Q: What chemical problem does this site on bacterial 2-isopropylmalate synthase pose for a nanobody?

A: It combines two kinds of surface. Helices present charged side chains mixed with nonpolar ones, while strands and loops offer a tyrosine ring, hydrophobic patches and exposed backbone. A binder has to cover the nonpolar parts while finding partners for the polar groups it takes away from water.

Q: The target sequence is: MTHRFTTTVELNGKTATGLRVPAEVIEAIGVGKKPPVRVTIGGHTYRSTVAVYSGDYMLPLSAINREAARVSAGDVVEVELEHDTAPRTVDVPDVLANALDARPGARAAFDALSYSKQLQRVLSVESAKQDETRQRRIQAIVDELSA

The starting nanobody is: QVQLVESGGGLVQAGGSLRLSCAVSGRTLDVLAYGWFRQAPGKEREFVAGIDLIFDFTYVADSAKGRFTISRDNAKNSVYLQMDSLKPEDTALYYCAARTEEPTGDYREPKDYDYWGQGTQVTVSS

Here is the predicted structure of the unmutated complex.
């Protein structure tokens, strides 16, 4: 079932953004306070999990997803939420996947990490603005998982 | 194992500022969130500020909003709490904490953090 509401893209700190989810939407989904969801804004769909921040329900909205949805902090957006019952998977960028595959056992060690730990490492690589930084982060991840 | 060591506490007059630091070592790539908590004598440990490392999303307890800021420096493996406009009621032992377990939850709950520092004392005189 798809749940629709309007909210503002909220700036958190300097660059982080989130979407405030009305409590009645969380209740209507009916799978607890932290449901895994598919989020659609501006024609762009991404997977996330509702978080509780000081009694409010929030969905983190990364820079990558903001860009894909063509939204900015302060924009009023219509949000569609759906309970996400699919197993959670992380899309591993080719540059990281190739490096993991090149070291014996590293890809298997990466796959054994939890979803959040896989995602943290992928986002660390994807957020690098310079190639030198990206390669250094990739190497650190591979070294950690090859030990 | 993640290891946390706080510093930067001390005695300060009301209205003053302090910057707390938390040096982080060990398996830092396993950390999903950091938090600052505090405990005054005779009270339960309470949430002050937290940061989600996946999205750098931060939040601050209502009692400290507009006065305290959490940040981190990945290059130095450090977490900071900038405390401005300090009040006597901010007097407490301040702890840095890390969460390495899934799922990501309410950043206010001490039980959701599995690594803790020893604490640094902040005393605000009137």
């Amino acid at each position: 079932m798809t749940h629709r509401f309007t909210t503002t893209v909220e700036l958190n700190g300097k660059t982080a953004t989130g979407l405030r989810v009305p409590a009645e939407v969380i209740e209507a989904i009916g799978v607890g306070k932290k449901p895994p969801v598919r989020v659609t804004i501006g024609g762009h769909t991404y997977r996330s999990t509702v978080a509780v921040y000081s009694g409010d329900y929030m969905l983190p909205l990364s820079a990558i997803n903001r860009e894909a949805a063509r939204v900015s902090a302060g924009d009023v957006v219509e949000v569609e939420l759906e309970h996400d019952t699919a197993p959670r998977t992380v899309d591993v960028p080719d540059v990281l996947a190739n490096a993991l595959d090149a070291r014996p056992g590293a890809r298997a060690a990466f796959d054994a990490l939890s979803y959040s730990k896989q995602l943290q490492r992928v986002l660390s690589v994807e957020s690098a603005k310079q190639d030198e930084t990206r390669q250094r982060r990739i190497q650190a991840i591979v070294d950690e998982l090859s030990a | 194992q993640v290891q946390l060591v706080e510093s930067g506490g001390g005695l300060v007059q009301a209205g003053g500022s302090l910057r707390l630091s938390c040096a982080v070592s060990g398996r830092t790539l396993d950390v999903l969130a950091y938090g600052w908590f505090r405990q005054a004598p005779g009270k339960e440990r309470e949430f002050v500020a937290g940061i989600d490392l996946i999205f750098d999303f931060t939040y601050v307890a209502d009692s400290a909003k507009g006065r305290f800021t959490i940040s981190r420096d990945n290059a130095k493996n450090s977490v900071y709490l900038q405390m401005d406009s300090l009040k006597p009621e901010d007097t407490a032992l301040y702890y840095c904490a890390a969460r390495t377990e899934e799922p990501t939850g309410d950043y206010r709950e001490p039980k959701d953090y599995d690594y803790w520092g020893q604490g640094t004392q902040v005393t605000v005189s009137s």

Numbering is sequential along each chain and follows no antibody scheme. What is the evidence for each outcome?

A: Structures and outcomes alike are computed, not measured, with each effect coming from a comparison of predicted interfaces. Each candidate is built on and judged against the incumbent, the best design so far.

Q: Binder L29, in CDR1, rests against target R121 and hydrogen-bonds to it through the backbone. Is L29F a favourable replacement?

A: Yes, it is predicted to be favourable, and it becomes the incumbent. F29 keeps both interactions and also reaches target S124, A140, I141 and E144, while binder E101 gains a salt bridge to target K117. The larger ring probably covers helical surface that leucine leaves open.

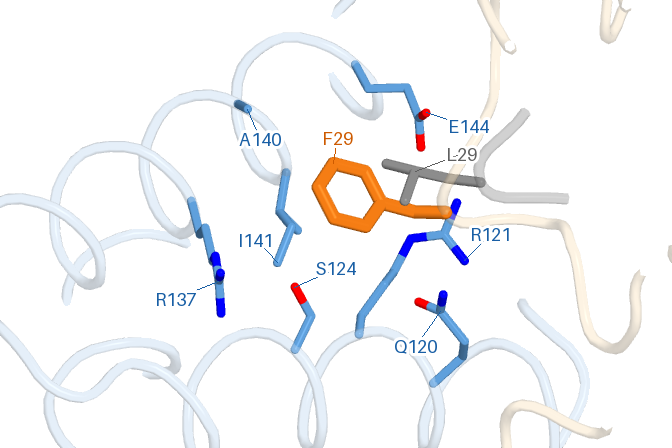
L29F is shown near target R121, S124, A140, I141 and E144, with the old side chain gray, the new one orange and target residues blue. Here and below, any dashes link polar atoms that lie close in one sampled model; the description keeps to bonds found in a majority of the models.

Q: In CDR2, binder F55 lies against target P60. What verdict would you give F55D?

A: Strongly unfavourable: predicted binding falls sharply, and F55 stays. The candidate cannot be placed reliably on the target. A short, charged side chain may be costly to bury beside a proline ring.

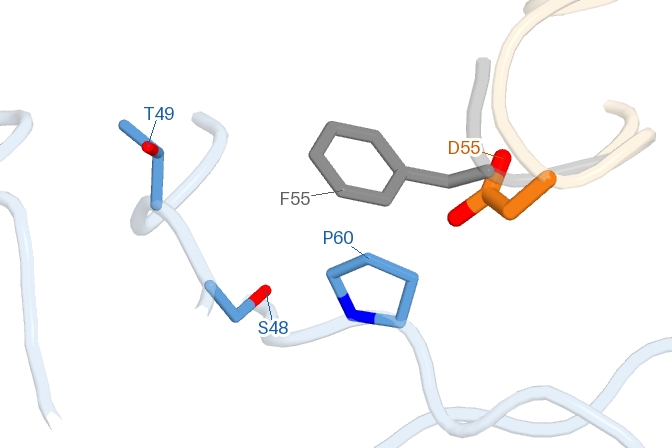
F55D is laid onto the earlier design's pose, beside target S48, T49 and P60.

Q: The backbone of binder P103, in CDR3, hydrogen-bonds to target K34. How does P103Y affect complex formation?

A: Complex formation is predicted to be disfavoured, so proline stays. Tyrosine leans on K34 without that hydrogen bond, and binder D106 and R108 lose their bonds to target S54. Proline's rigidity may help hold the loop in shape.

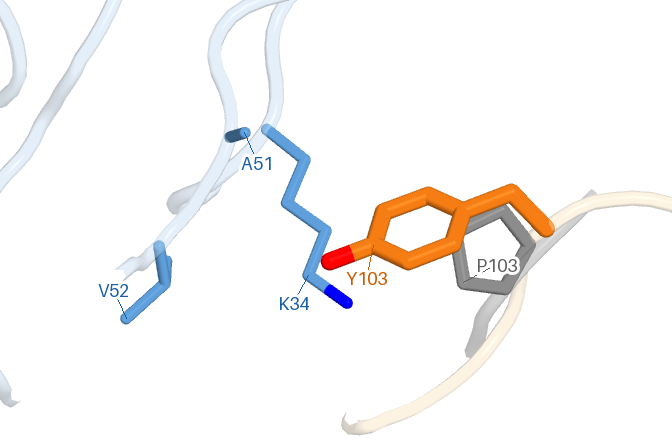
P103Y is shown with target K34, A51 and V52.

Q: In CDR1, binder D30 touches target K117 and forms a salt bridge with R121, though it sits near the like-charged E144. Binder L32 touches target S116 and K117. Do D30E and L32M together give the target a stronger partner?

A: No, a much weaker one is predicted, with no dependable pose, and neither is kept. Longer, more flexible side chains may upset a close fit against the helix, but the two effects cannot be separated.

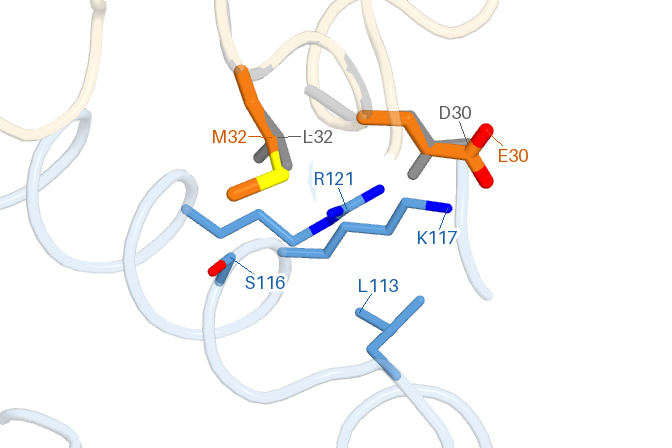
D30E and L32M are laid onto the earlier design's pose, near target L113, S116, K117 and R121.

Q: Binder F57, in CDR2, contacts target P60 in the incumbent. Is F57I favourable?

A: No, it is predicted to be very unfavourable, and F57 stays. Isoleucine contacts target N12 and Y53 instead of P60. Both residues are hydrophobic, so the ring's size and flat shape probably matter here.

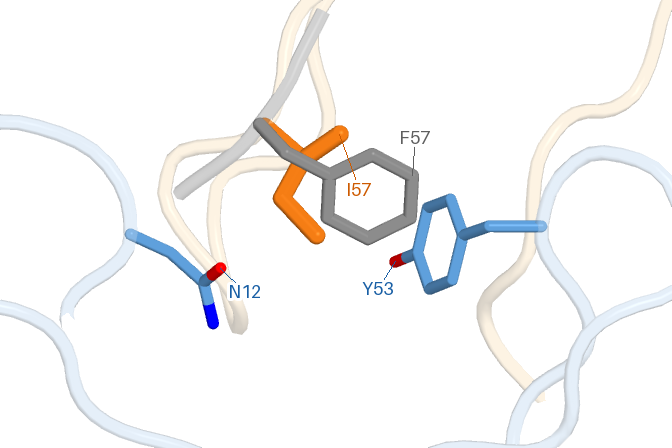
F57I is shown near target N12 and Y53, with the old binder laid onto the new pose.

Q: Binder G105, in CDR3, uses its backbone to hydrogen-bond with target K34. What is the verdict on G105K?

A: Unfavourable: expected binding goes down, and glycine stays. The lysine only grazes K34, and binder D106 loses its bond to the backbone of target S54. New hydrogen bonds from binder R27 and Y107, to target E144 and S54 respectively, do not compensate. The loop may need glycine's flexibility, or the two lysines may repel.

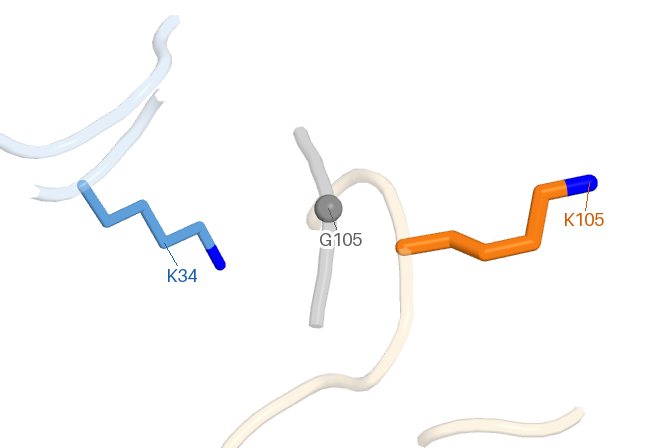
G105K is shown beside target K34.

Q: Binder Y59 in CDR2 and Y107 in CDR3 both sit against target Y53. What do Y59N and Y107K together do to complex formation?

A: It is predicted to be strongly disfavoured, and the incumbent stands. No trustworthy pose emerges. Removing both rings plausibly strips away the packing around Y53, though neither replacement can be blamed alone.

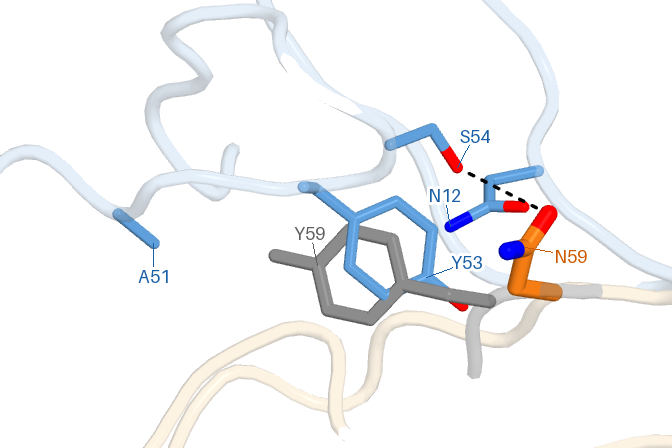
Y59N is shown with target N12, A51, Y53 and S54.

Q: Binder R108, in CDR3, touches and hydrogen-bonds to target S54. Does R108T make a stronger partner than the incumbent?

A: Yes, a stronger partner is predicted, and R108T is carried forward. Threonine settles against target Y53, and binder Y59 gains a hydrogen bond to target D56, although framework K65 now lies near the like-charged target R20. The smaller side chain may let the binder seat better around Y53.

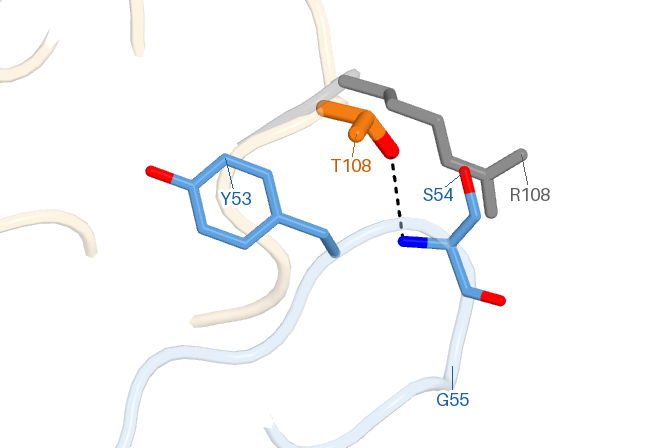
R108T is shown with target Y53, S54 and G55.

Q: Binder L32 contacts target S116 and K117. Binder D106, in CDR3, touches target V52 and Y53 and hydrogen-bonds to the backbone of S54 and G55. Is L32G with D106T favourable?

A: No, the pair is predicted to be highly unfavourable and is dropped. Its placement is too uncertain to give contacts. Glycine removes a packing side chain, and threonine lacks the carboxylate that suits backbone amides, so either or both could be responsible.

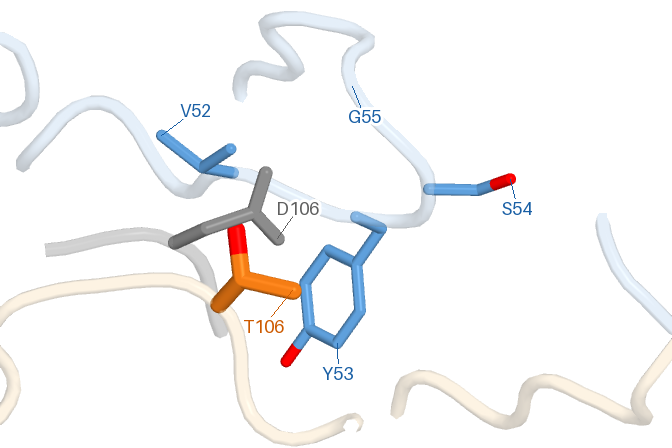
D106T is shown with target V52, Y53, S54 and G55.

Q: Binder F29 covers target R121, S124, A140, I141 and E144. What verdict does F29Y get?

A: Neutral: predicted binding is flat, and F29 stays. Tyrosine keeps most contacts, losing the one with target A140 and a backbone hydrogen bond to E144. The ring seems to do the work, with no net benefit from the hydroxyl.

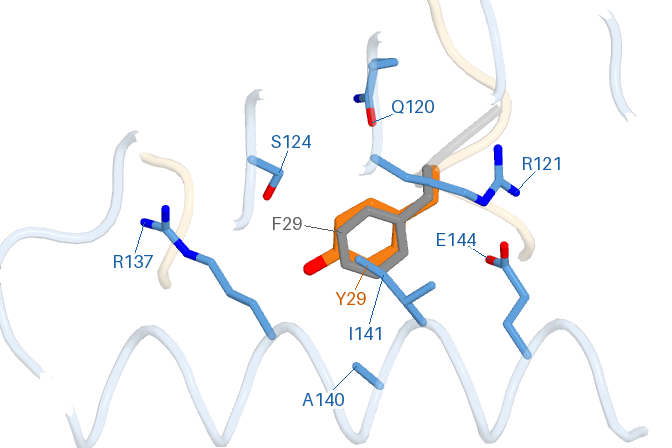
F29Y is shown among target R121, S124, A140, I141 and E144.

Q: Binder F55 touches target P60. Binder Y107 lies on target A51, V52 and Y53, pairing backbone to backbone with V52. What is predicted for F55Q with Y107N?

A: Complex formation is predicted to be favoured, and both enter the incumbent. Q55 still touches P60 and adds a hydrogen bond to the backbone of target T49. N107 covers less surface but keeps the V52 backbone bond, and both touches and hydrogen-bonds to Y53. Binder G105 also gains a backbone bond to target K34. The added hydrogen bonds may explain the gain, but this candidate alone cannot divide the credit.

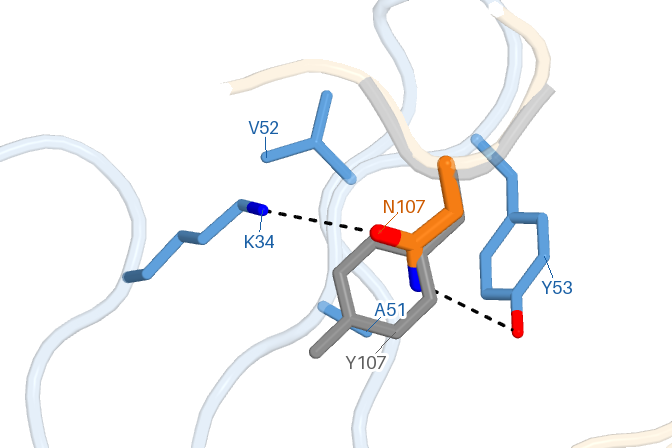
Y107N is shown with target K34, A51, V52 and Y53.

Q: Binder T58, in CDR2, hydrogen-bonds to the backbone of target N12 and touches A16. Does T58A give a stronger partner?

A: No, an equivalent one is predicted, so T58 stays. Alanine loses the A16 contact but bonds to N12 through its own backbone, which may make the threonine side chain dispensable.

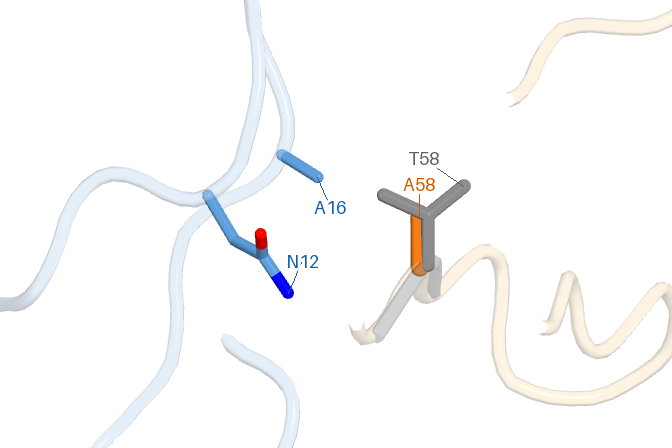
T58A is shown with target N12 and A16.

Q: Binder N107 hydrogen-bonds to target V52 and Y53. Is the reversal N107Y favourable?

A: It is predicted to be neither favourable nor harmful, and N107 stays. Tyrosine recovers its packing against target A51 and V52 and keeps the backbone pairing, while the hydrogen bond to Y53 and the one from binder G105 to target K34 disappear. Since either residue serves alongside Q55, the earlier gain probably comes mainly from F55Q. Glutamine, unlike aspartate, is neutral and apparently long enough to cover target P60 while reaching T49.

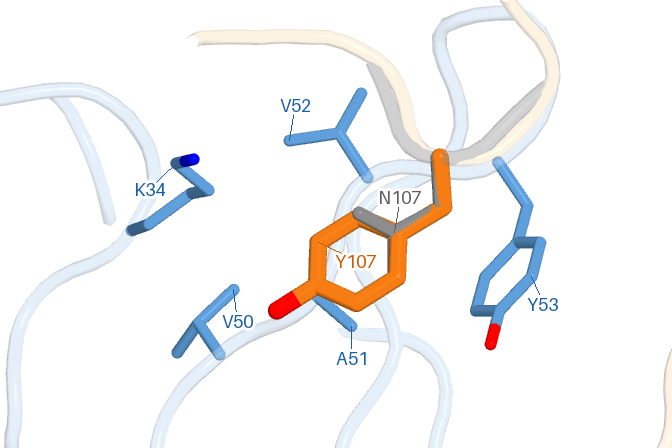
N107Y is shown with target K34, V50, A51, V52 and Y53.

Q: Binder F29 spans the helical patch around target I141, and binder T108 touches target Y53. What is the verdict on F29L with T108H?

A: Unfavourable: computed binding goes down, and neither is kept. Leucine touches target Q120, R121 and I141 but gives up S124, A140 and E144. Histidine keeps Y53 and adds a bond to the backbone of target S54, and several contacts shift elsewhere. Losing the ring is a likely cause, given the L29F result, but histidine's own effect is not isolated.

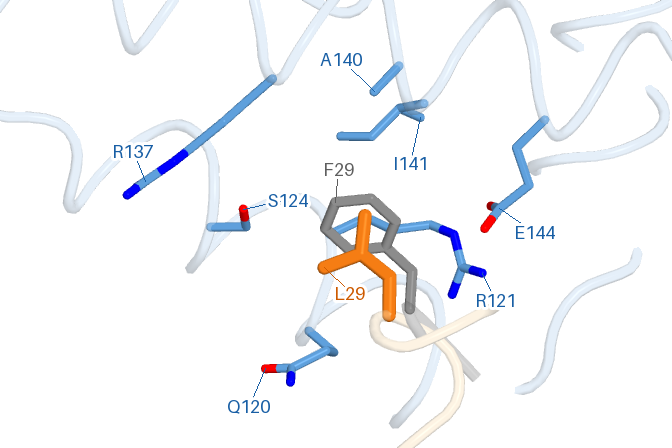
F29L is shown among target Q120, R121, S124, A140, I141 and E144.

Q: The backbone of binder V31, in CDR1, hydrogen-bonds to target Q120. How does V31D affect complex formation?

A: It is predicted to be disfavoured, and valine stays. Aspartate makes a salt bridge with target R121 but lies near E144. The Q120 bond is gone, as is binder F29's backbone bond to R121. With binder D30 next door, crowded negative charge may outweigh the new ion pair.

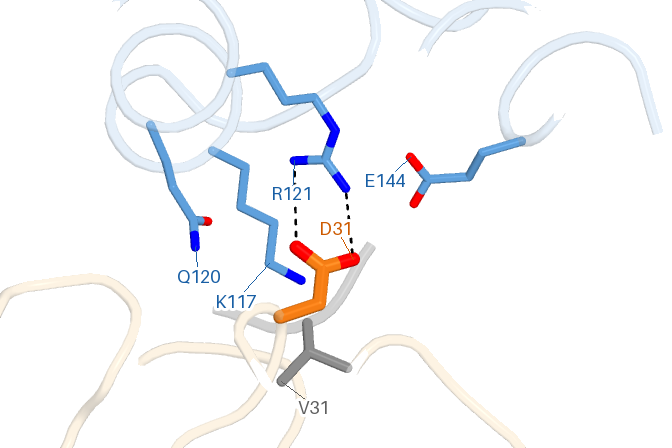
V31D is shown with target K117, Q120, R121 and E144.

Q: Binder T100, in CDR3, bonds to target K117 through its backbone. Does T100A give a stronger partner?

A: No, the modelled partner is equivalent, and T100 stays. Alanine makes the same backbone bond, so the side chain probably contributes little.

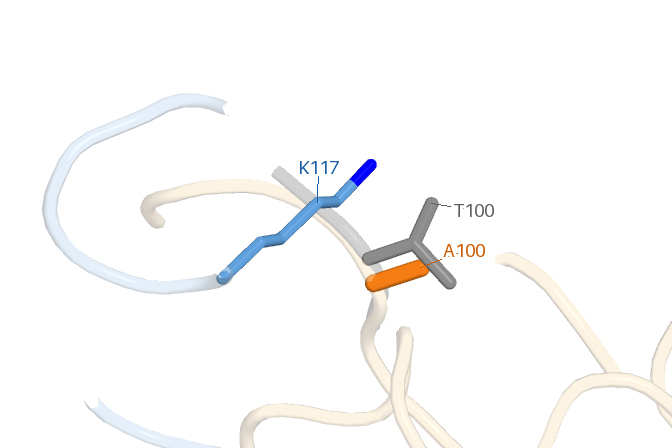
T100A is shown beside target K117.

Q: Which design comes out best overall?

A: The one carrying L29F, F55Q, Y107N and R108T. It is predicted to bind far better than the starting nanobody, and its interface is modelled with confidence. Its sequence is: QVQLVESGGGLVQAGGSLRLSCAVSGRTFDVLAYGWFRQAPGKEREFVAGIDLIQDFTYVADSAKGRFTISRDNAKNSVYLQMDSLKPEDTALYYCAARTEEPTGDNTEPKDYDYWGQGTQVTVSS

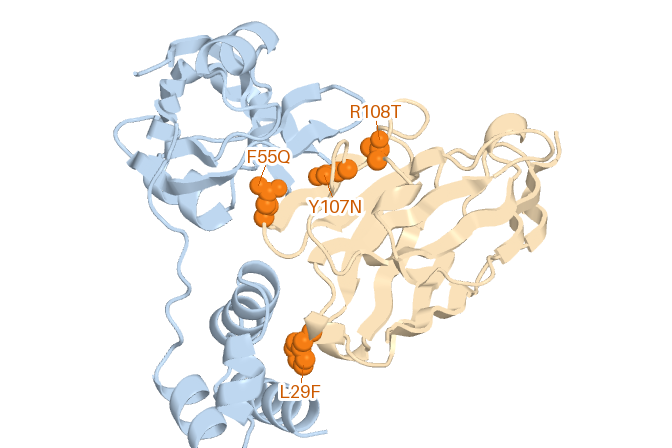
The whole final complex is shown with the target pale blue, the binder pale orange and the side chains that differ from the start as orange spheres.

Q: What does this target want from a binder?

A: On the helices, the predictions favour an aromatic ring at binder position 29, either phenylalanine or tyrosine. Near target P60, they favour a ring at binder 57 and, most likely, glutamine at 55. Around target Y53, they favour threonine over arginine at binder 108 and accept asparagine or tyrosine at 107, both of which preserve the backbone pairing with target V52. Binder D30, L32, Y59 and D106 look worth keeping, though that evidence comes only from paired replacements, while positions 58 and 100 tolerate alanine.

The predictions disfavour aspartate at binder 31 or 55, tyrosine in place of P103 and lysine in place of G105. Overall, they favour well-fitted rings and neutral hydrogen-bonding groups over added charge, even where that charge finds a salt bridge.